Nanobody substitutions against the helix-and-strand face of an EthD domain-containing protein

The surface covered by the binder was formed by one face of a helix and the edge of a neighboring strand, joined by a short loop. Oily side chains from both elements made a greasy patch. Acidic residues lay along the helix side of this patch, and a lysine lay at the far end of the strand. The target was an EthD domain-containing protein from the Terrabacteria group, and the binder was a nanobody, a single-domain antibody that contacts its target mainly through three loops, CDR1, CDR2 and CDR3. The structures and binding effects described here were all computed; none was measured.

Target sequence: MIKYIALYRKPADAEAFDEAYFASHLPIAAKTPGLLRAEVAKVSRVFVPGFLGEQEPHLVAEMYFESEQALKAAFASPEWQAAGANLTEIGGMDLVAMFAAEVVEG

Starting nanobody sequence: QVQLVESGGGLVQAGGSLRLSCAASGFTVNNYLMAWYRQAPGKEREWVAAIFAGGGDTKYADSVKGRFTISRDNAKNTVYLQMNSLKPEDTAVYYCYVLRRGNYWGQGTQVTVSA

Modelled complex:
């Protein structure tokens, strides 16, 4: 099982970003094919300030896929492309670090 | 089979209060992000409030902050939206939402706020 992770740093206007994220980005991203589970979490506390750089983490989205092949197919999908375009429109591409991780204990 | 059933909508005068309920089945509400959205006639669906899994942290759209409260009752597997100080611009169909494998929406409940 593979987990895609989007880590958003705190934007200058966090309320405006969150409103756009929930109103448009979340429902668009959640249409991604092959998605087994999606989770969105608010960062409540940063234990080591500055470790991730000057801008602290704000919001974390996690998306689960069966395999690397399923994730690759998702990346090629029009739903994923629409989510990326929307993320750019709301200013999220300037905030996000994206990576994939293998779920060890599955 | 995920099911969300909203209730508690109705007609209310400006300044009044309503409490919406979203009874969930097929999953445990505490384990998922739950939210309320609304759609006014001729407008796009907009986000109103969210309650995060586990600890119950909440977030609100600016237009409802201080007036609306989202909560959940894990024993009843139900999410609520307490709406106070209602305004005519709050008139909309209100939808319960859960993020799971994708988007899951209820059928909606009409809230009408008269001047």
């Amino acid at each position: 099982m593979i987990k895609y992770i989007a880590l958003y740093r705190k934007p200058a206007d966090a309320e405006a970003f969150d409103e756009a994220y929930f109103a448009s980005h979340l429902p668009i991203a959640a249409k991604t094919p092959g998605l087994l589970r999606a989770e969105v979490a608010k960062v409540s506390r940063v234990f080591v300030p500055g470790f991730l750089g000057e801008q602290e983490p704000h919001l974390v989205a996690e998306m689960y896929f069966e395999s690397e092949q399923a994730l690759k197919a998702a990346f090629a999908s029009p739903e994923w492309q629409a989510a990326g375009a929307n993320l750019t429109e709301i200013g999220g591409m300037d905030l996000v670090a994206m990576f994939a991780a293998e779920v060890v204990e599955g | 089979q995920v099911q969300l059933v909203e209730s508690g909508g109705g007609l209310v005068q400006a300044g009044g209060s309503l409490r919406l309920s979203c009874a969930a089945s097929g999953f445990t509400v505490n384990n998922y992000l739950m939210a309320w959205y609304r759609q006014a006639p001729g407008k796009e669906r907009e986000w109103v409030a969210a309650i995060f899994a586990g600890g119950g942290d909440t977030k609100y759209a600016d237009s409802v902050k201080g007036r609306f409260t989202i909560s959940r009752d894990n024993a009843k597997n139900t999410v609520y939206l307490q709406m106070n100080s209602l305004k005519p611009e709050d008139t909309a169909v209100y939808y319960c939402y859960v993020l799971r494998r994708g988007n899951y929406w209820g059928q909606g409940t009409q809230v009408t706020v008269s001047a």

Residue numbers run sequentially along each chain as shown, so the nanobody numbers do not follow an antibody scheme.

In the starting model, the binder's Leu33 (CDR1), Ala50 and Phe52 (CDR2) and Trp47 (framework) all packed on the target's Phe22, on the helix. Leu33 and Phe52 also reached Val40 on the strand. In CDR3, Leu99 packed on the target's Leu26 and Ala38, Arg101 packed on Leu36, and the side chain of Asn103 hydrogen-bonded to the backbone of Pro27. Around the edge, the binder's Lys59 and Lys65 formed salt bridges with the target's Asp18 and Glu15. Each trial below was compared with the template, meaning the best design up to that point.

Trial 1. Tyrosine in place of Leu33 and phenylalanine in place of Leu99 were together predicted to impair binding by a large margin, and the template was unchanged. In the template, Leu33 packed on the target's Phe22 and Val40, and Leu99 on Leu26 and Ala38. The variant's placement was not modelled reliably, so its new contacts could not be read. Larger aromatic side chains may have suited these oily contacts less well than leucine, but the pair did not show which substitution mattered.

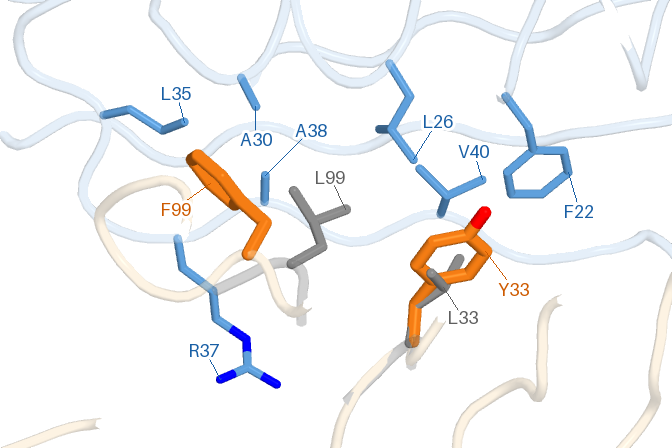
Leu33 to tyrosine and Leu99 to phenylalanine, with the old side chains gray, the new ones orange and target residues including Phe22, Leu26, Ala38 and Val40 blue. Each close-up shows one of several predicted models, with close polar atoms joined by dashes; the description keeps to bonds found in a majority of the models.

Trial 2. Leucine in place of Arg100, in CDR3, was predicted to improve binding by a large margin and was carried into the template. The hydrogen bond between the backbones of residue 100 and the target's Ala38 was present before and after. Neither side chain had a recorded contact of its own, although the binder's Tyr97 now packed on Leu26. Removing a positive charge that had no partner on the target may have helped, but the contacts explained the size of the gain only in part.

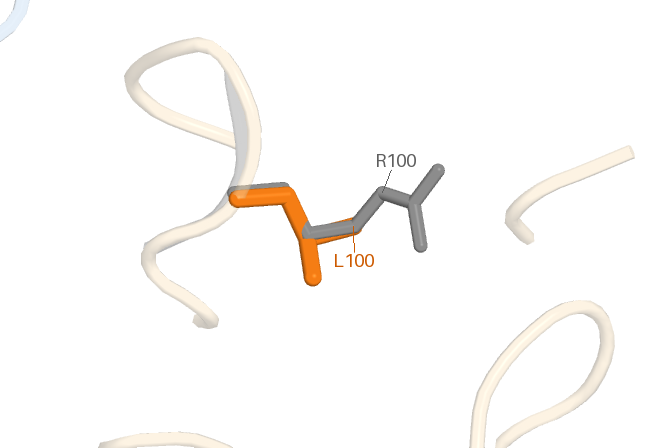
Arg100 to leucine, with no target residue close enough to be drawn.

Trial 3. Glycine in place of Ala53 and glutamine in place of Asn103 gave a large predicted loss, so neither was kept. Ala53, in CDR2, had no steady contact with the target. Asn103, in CDR3, packed on Pro27 and hydrogen-bonded through its side chain to that residue's backbone. No dependable arrangement was obtained for the variant. Glutamine keeps the amide group but is longer, which may have disturbed the fit at Pro27; the separate effect of glycine remained unknown.

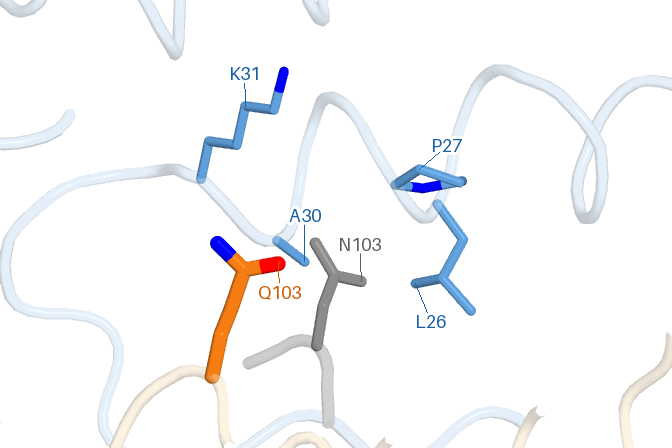
Asn103 to glutamine, with the target's Leu26, Pro27, Ala30 and Lys31.

Trial 4. Tyrosine in place of Leu99 and methionine in place of Arg101 were predicted to be strongly harmful in combination, and the template stood. Leu99 had been packing on the target's Leu26, Ala38, Glu39 and Val40, while Arg101 packed on Leu36. The model gave no trustworthy view of the replacements. Tyrosine brings a bulkier, more polar side chain to a largely oily contact, a possible reason for the loss, but the two effects could not be separated.

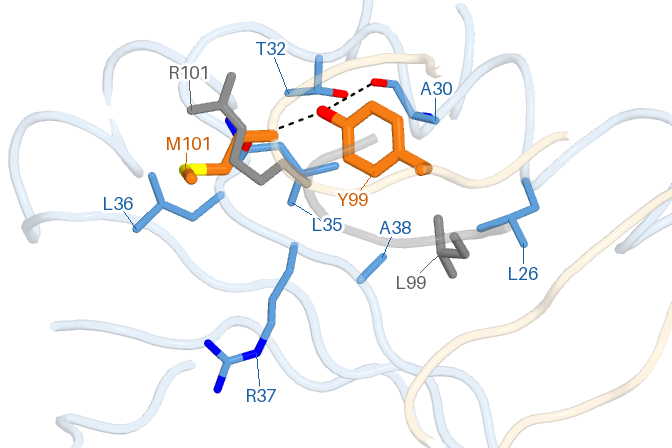
Leu99 to tyrosine and Arg101 to methionine, with target residues including Leu26, Leu36, Arg37 and Ala38.

Trial 5. Glutamate in place of Leu100 was predicted to diminish binding greatly, and leucine was retained. Leu100 met the target through its backbone, which was hydrogen-bonded to the backbone of Ala38, and its side chain had no recorded contact. The glutamate variant could not be placed with confidence. Together with trial 2, in which leucine was favored over arginine, the result suggested that a charge of either sign was poorly suited to this position.

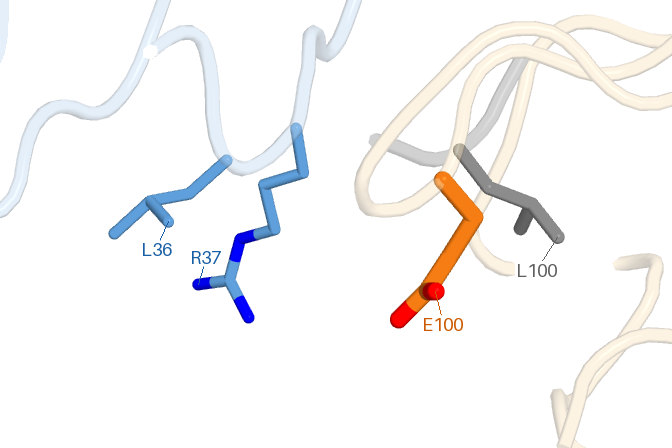
Leu100 to glutamate, with the target's Leu36 and Arg37.

Trial 6. Asparagine in place of Gly54 and asparagine in place of Arg101 were together predicted to improve binding, a plain gain, and both entered the template. Position 54, in CDR2, had no steady target contact before or after. Position 101 packed on the target's Leu36 in both models, and the packing of the binder's Asp57 on Lys42 was no longer seen. These contacts did not explain the improvement, nor did they show which asparagine was responsible.

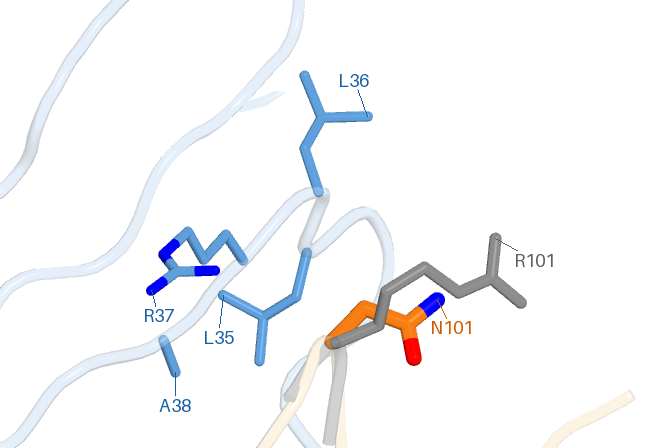
Arg101 to asparagine, with the target's Leu35, Leu36, Arg37 and Ala38.

Trial 7. Histidine in place of Asn101 brought a large predicted loss, and asparagine stayed. Asn101 had packed on the target's Leu36, a contact that could not be checked in the variant because its pose was unreliable. Both side chains are polar, so polarity alone would not account for the difference. The bulk of histidine's ring may have been harder to accommodate.

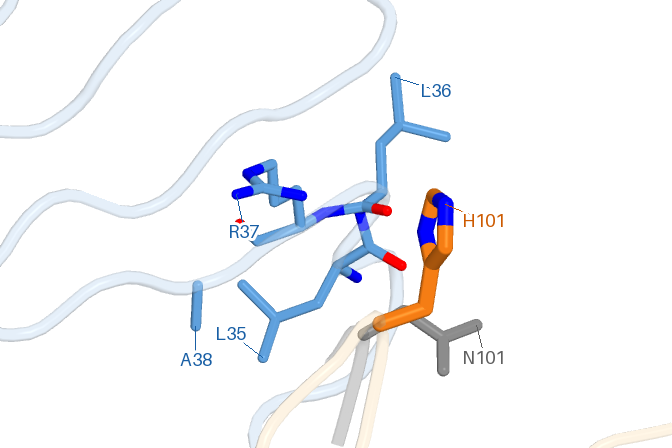
Asn101 to histidine, laid onto the earlier pose, with the target's Leu35, Leu36, Arg37 and Ala38.

Trial 8. Leucine in place of Tyr97 and tyrosine in place of Asn101 were jointly predicted to impair binding severely, leaving the template as it was. Tyr97 packed on the target's Leu26 and Asn101 on Leu36; neither new contact could be read with confidence. The pair removed an aromatic ring at one CDR3 position and added one at another. Either change might have been at fault, and this trial could not tell them apart.

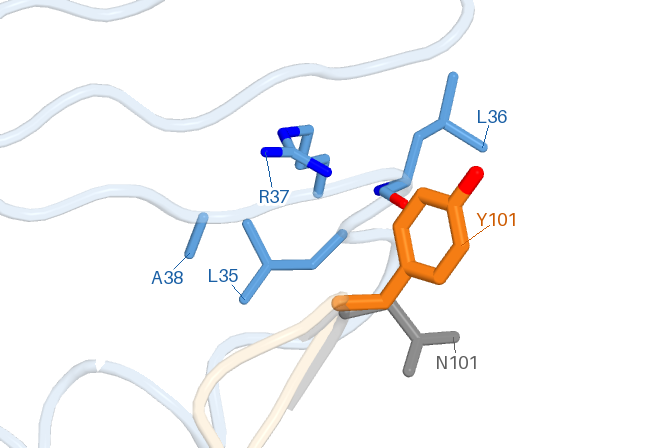
Asn101 to tyrosine, laid onto the earlier pose, with the target's Leu35, Leu36, Arg37 and Ala38.

Trial 9. Arginine in place of Leu33 was predicted to be very harmful, and the template did not change. This was a single substitution, so the predicted loss belonged to it alone. Leu33 packed on the target's Phe22 and Val40, both oily, whereas the arginine variant had no dependable pose. A positive charge was probably a poor match for that greasy contact.

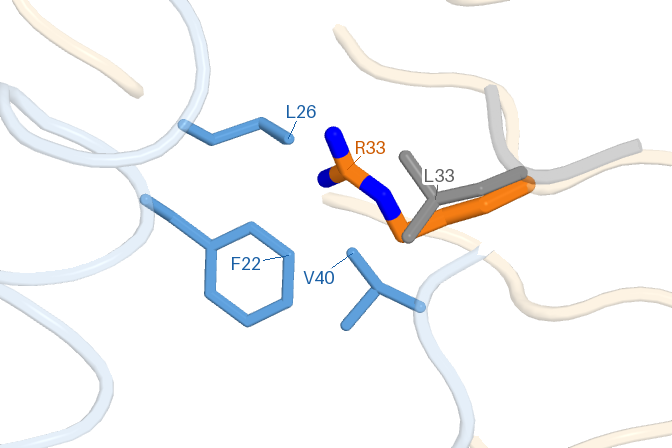
Leu33 to arginine, laid onto the earlier pose, with the target's Phe22, Leu26 and Val40.

Trial 10. Phenylalanine in place of Asn101 and valine in place of Asn103 produced a large predicted loss, and both asparagines were kept. Asn101 packed on the target's Leu36, and the side chain of Asn103 hydrogen-bonded to the backbone of Pro27. The variant's own contacts were not resolved. Valine cannot make a side-chain hydrogen bond, which may have contributed, but the trial did not separate this from the effect of phenylalanine.

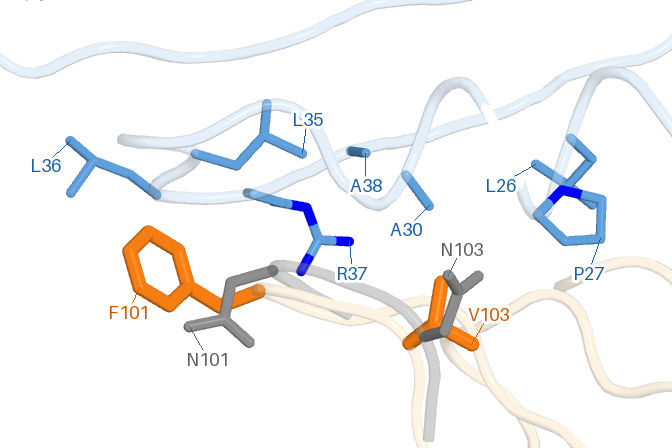
Asn101 to phenylalanine and Asn103 to valine, laid onto the earlier pose, with target residues including Pro27, Leu36, Arg37 and Ala38.

Trial 11. Phenylalanine in place of Asn101, this time alone, was again predicted to diminish binding by a wide margin, so the template held. The template's contact with the target's Leu36 had no readable counterpart in the variant. Phenylalanine is oily and histidine polar, yet each was strongly disfavored here as a single substitution. Their shared feature, an aromatic ring, was therefore the likelier problem. Because phenylalanine alone was enough for a large loss, the effect of valine in trial 10 remained open.

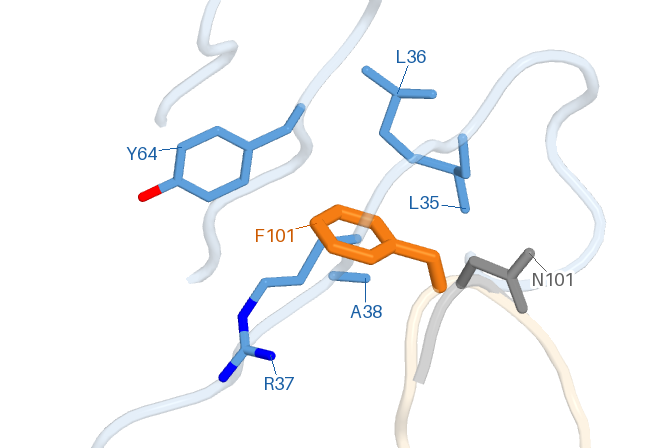
Asn101 to phenylalanine, laid onto the earlier pose, with target residues including Leu36, Arg37, Ala38 and Tyr64.

Trial 12. Arginine in place of Asn101 and asparagine in place of Gly102 were predicted to be strongly harmful together, and neither was adopted. Asn101 packed on the target's Leu36, and Gly102 made only slight contact with Ala30. The variant had no reliable pose. Arginine had occupied position 101 in the starting design and packed on Leu36 there, so the side chain added at Gly102 may have mattered, but the pair left this unsettled.

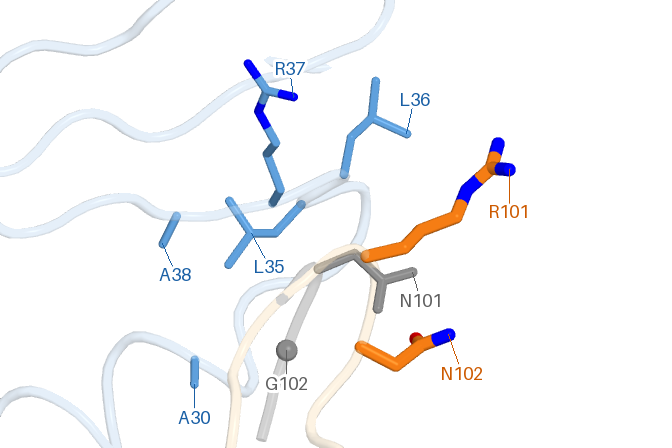
Asn101 to arginine and Gly102 to asparagine, with target residues including Ala30, Leu36, Arg37 and Ala38.

Trial 13. Phenylalanine in place of Tyr97 and valine in place of Leu99 led to a large predicted loss, and the template was retained. Tyr97 packed on the target's Leu26, while Leu99 packed on Leu26, Ala38 and Glu39. The model did not place the variant dependably. Valine is smaller than leucine and may have filled the contact less well. Phenylalanine lacks tyrosine's hydroxyl group, and its share of the loss was not isolated.

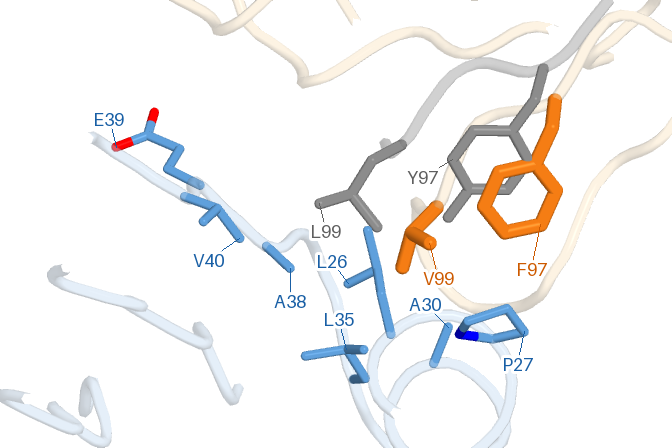
Tyr97 to phenylalanine and Leu99 to valine, with target residues including Leu26, Pro27, Ala38 and Glu39.

Trial 14. Tryptophan in place of Tyr32, in CDR1, was predicted to be harmless, with binding about the same, and the template kept its tyrosine. Tyr32 only grazed the target's Arg37, whereas the tryptophan packed against it. The larger aromatic surface probably accounted for the fuller contact, yet this brought no predicted gain.

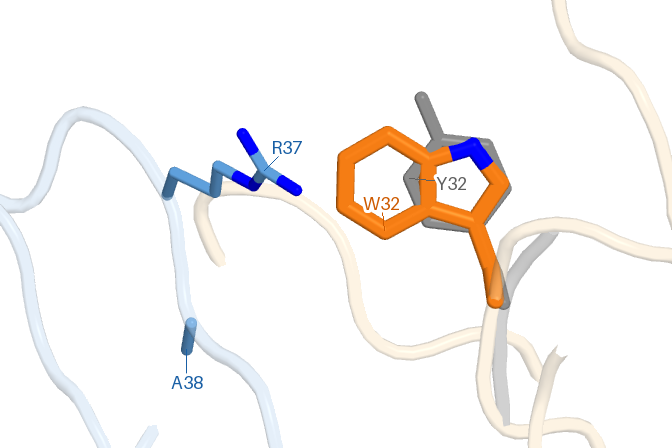
Tyr32 to tryptophan, with the target's Arg37 and Ala38.

Trial 15. Leucine in place of Phe52 and glutamate in place of Asp57 were predicted to impair binding heavily as a pair, and the template was not altered. Phe52 packed on the target's Phe22, Val40, Ala41 and Lys42, and Asp57 formed a salt bridge with Lys42. No trustworthy contacts were available for the variant. Leucine offers less surface than phenylalanine for so broad a contact, a plausible cause. Glutamate preserves the negative charge but is longer, and its separate effect was not tested.

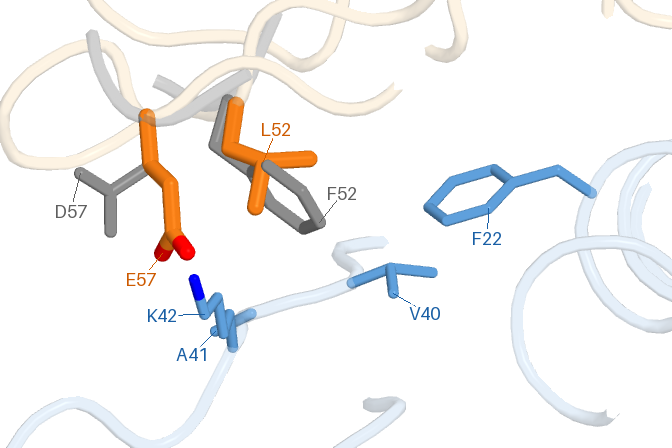
Phe52 to leucine and Asp57 to glutamate, laid onto the earlier pose, with the target's Phe22, Val40, Ala41 and Lys42.

Trial 16. Valine in place of Leu100 was predicted to reduce binding by a large amount, and leucine stayed in the template. The residue's known link to the target was the backbone hydrogen bond with Ala38, and the variant's version of it could not be judged. Valine is uncharged and oily like leucine, so those properties alone were not sufficient at this position. Its smaller size may have mattered, although no side-chain contact was recorded to explain why.

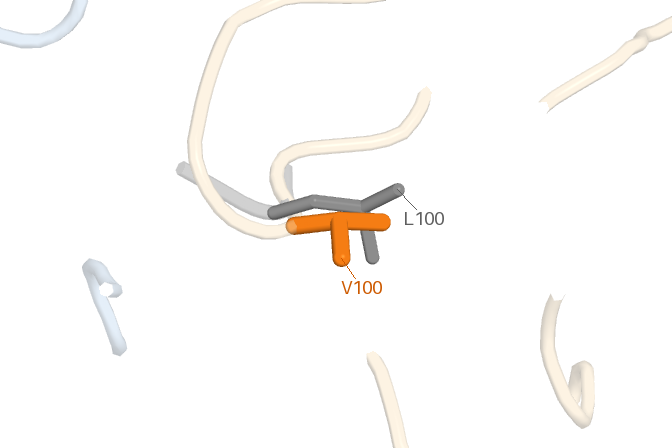
Leu100 to valine, laid onto the earlier pose, with no target residue close enough to be drawn.

Trial 17. Tryptophan in place of Leu99 and methionine in place of Asn101 were predicted to be very harmful in combination, and the template remained in place. Leu99 packed on the target's Leu26, Ala38 and Glu39, and Asn101 on Leu36. The new side chains had no dependable placement. Tryptophan is much larger than leucine and may have been too bulky for the site, but methionine could have contributed as well.

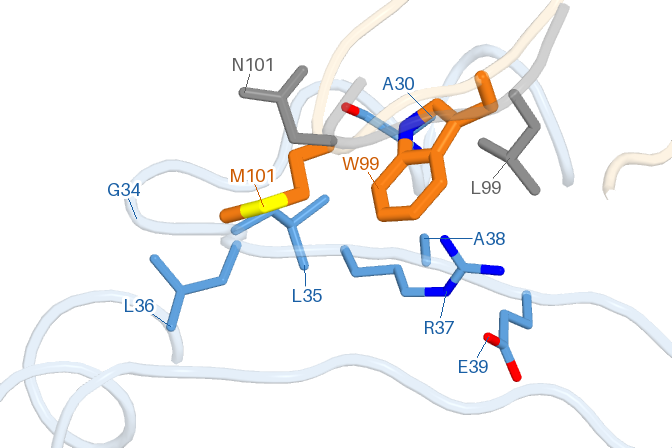
Leu99 to tryptophan and Asn101 to methionine, laid onto the earlier pose, with target residues including Leu35, Leu36, Ala38 and Glu39.

Trial 18. Glutamine in place of Asn103, now without a partner, was predicted to impair binding by a large margin, and asparagine was kept. Here the contacts could be read: glutamine still hydrogen-bonded through its side chain to the backbone of the target's Pro27, still packed on that residue, and also packed on Ala30. The listed contacts therefore did not explain the loss. The extra length of glutamine may have carried a cost that they did not show.

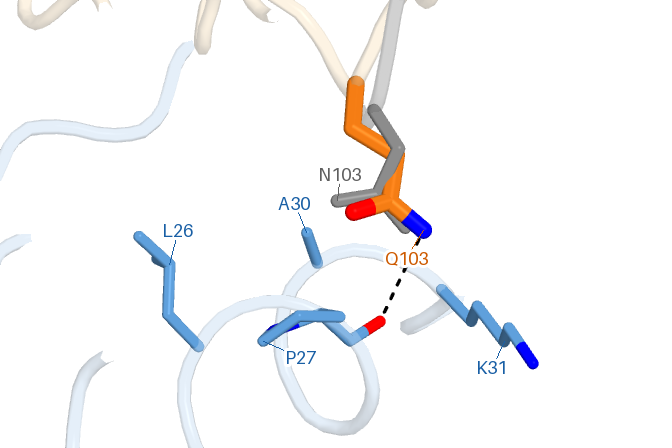
Asn103 to glutamine, with the target's Leu26, Pro27, Ala30 and Lys31.

The best design overall was the template established in trial 6. It differed from the starting nanobody by asparagine at position 54, leucine at position 100 and asparagine at position 101. Its binding was predicted to be far better than that of the starting design, and its interface was modelled with confidence.

Final nanobody sequence: QVQLVESGGGLVQAGGSLRLSCAASGFTVNNYLMAWYRQAPGKEREWVAAIFANGGDTKYADSVKGRFTISRDNAKNTVYLQMNSLKPEDTAVYYCYVLLNGNYWGQGTQVTVSA

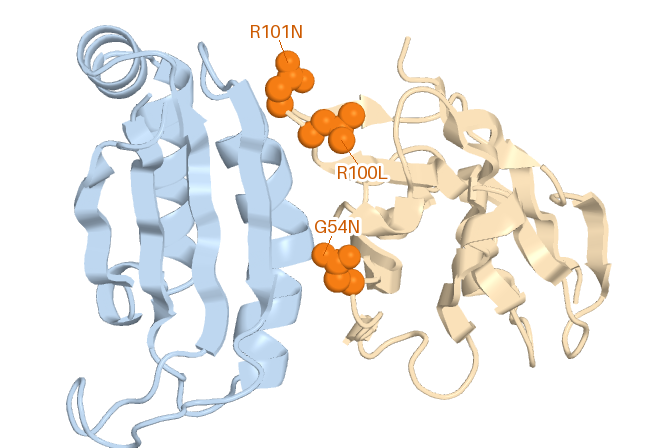
The whole final complex, with the target pale blue, the binder pale orange and the side chains that differ from the start shown as orange spheres.

The predictions favored a binder that set an oily center against the target's Phe22, Leu26, Ala38 and Val40. At position 33 they favored leucine and strongly disfavored arginine; tyrosine was tested only in a pair. Leucine was also retained at position 99, where phenylalanine, tyrosine, valine and tryptophan all appeared in losing pairs, so the case against each was suggestive rather than proven. Phe52 covered both helix and strand, but its replacement by leucine was never tested alone. Tyr97 packed on Leu26, and its two replacements were likewise tested only in pairs.

The rest of CDR3 appeared to be exacting. Position 100 favored leucine over arginine, glutamate and valine, even though its recorded contact came from the backbone. Position 101, against Leu36, favored asparagine over histidine and phenylalanine, which argued against aromatic rings there; the evidence on arginine and methionine was confounded by partner substitutions. At position 103, asparagine was favored over glutamine, which shows that keeping a hydrogen bond does not guarantee an equal prediction.

Around the edge, the target's charges called for opposite charges on the binder. In the final model, Lys59 paired with Asp18, Lys65 with Glu15 and Asp57 with Lys42. The two lysines were never varied, so their importance was inferred from contacts alone. The binder's Asp62 lay close to the like-charged Glu19, although its backbone also hydrogen-bonded to that residue. Position 32, near Arg37, tolerated either tyrosine or tryptophan. For further designs, the predictions favored preserving the leucines at 33 and 100 and the asparagines at 101 and 103, keeping charge out of the oily center, and testing paired substitutions singly before assigning blame.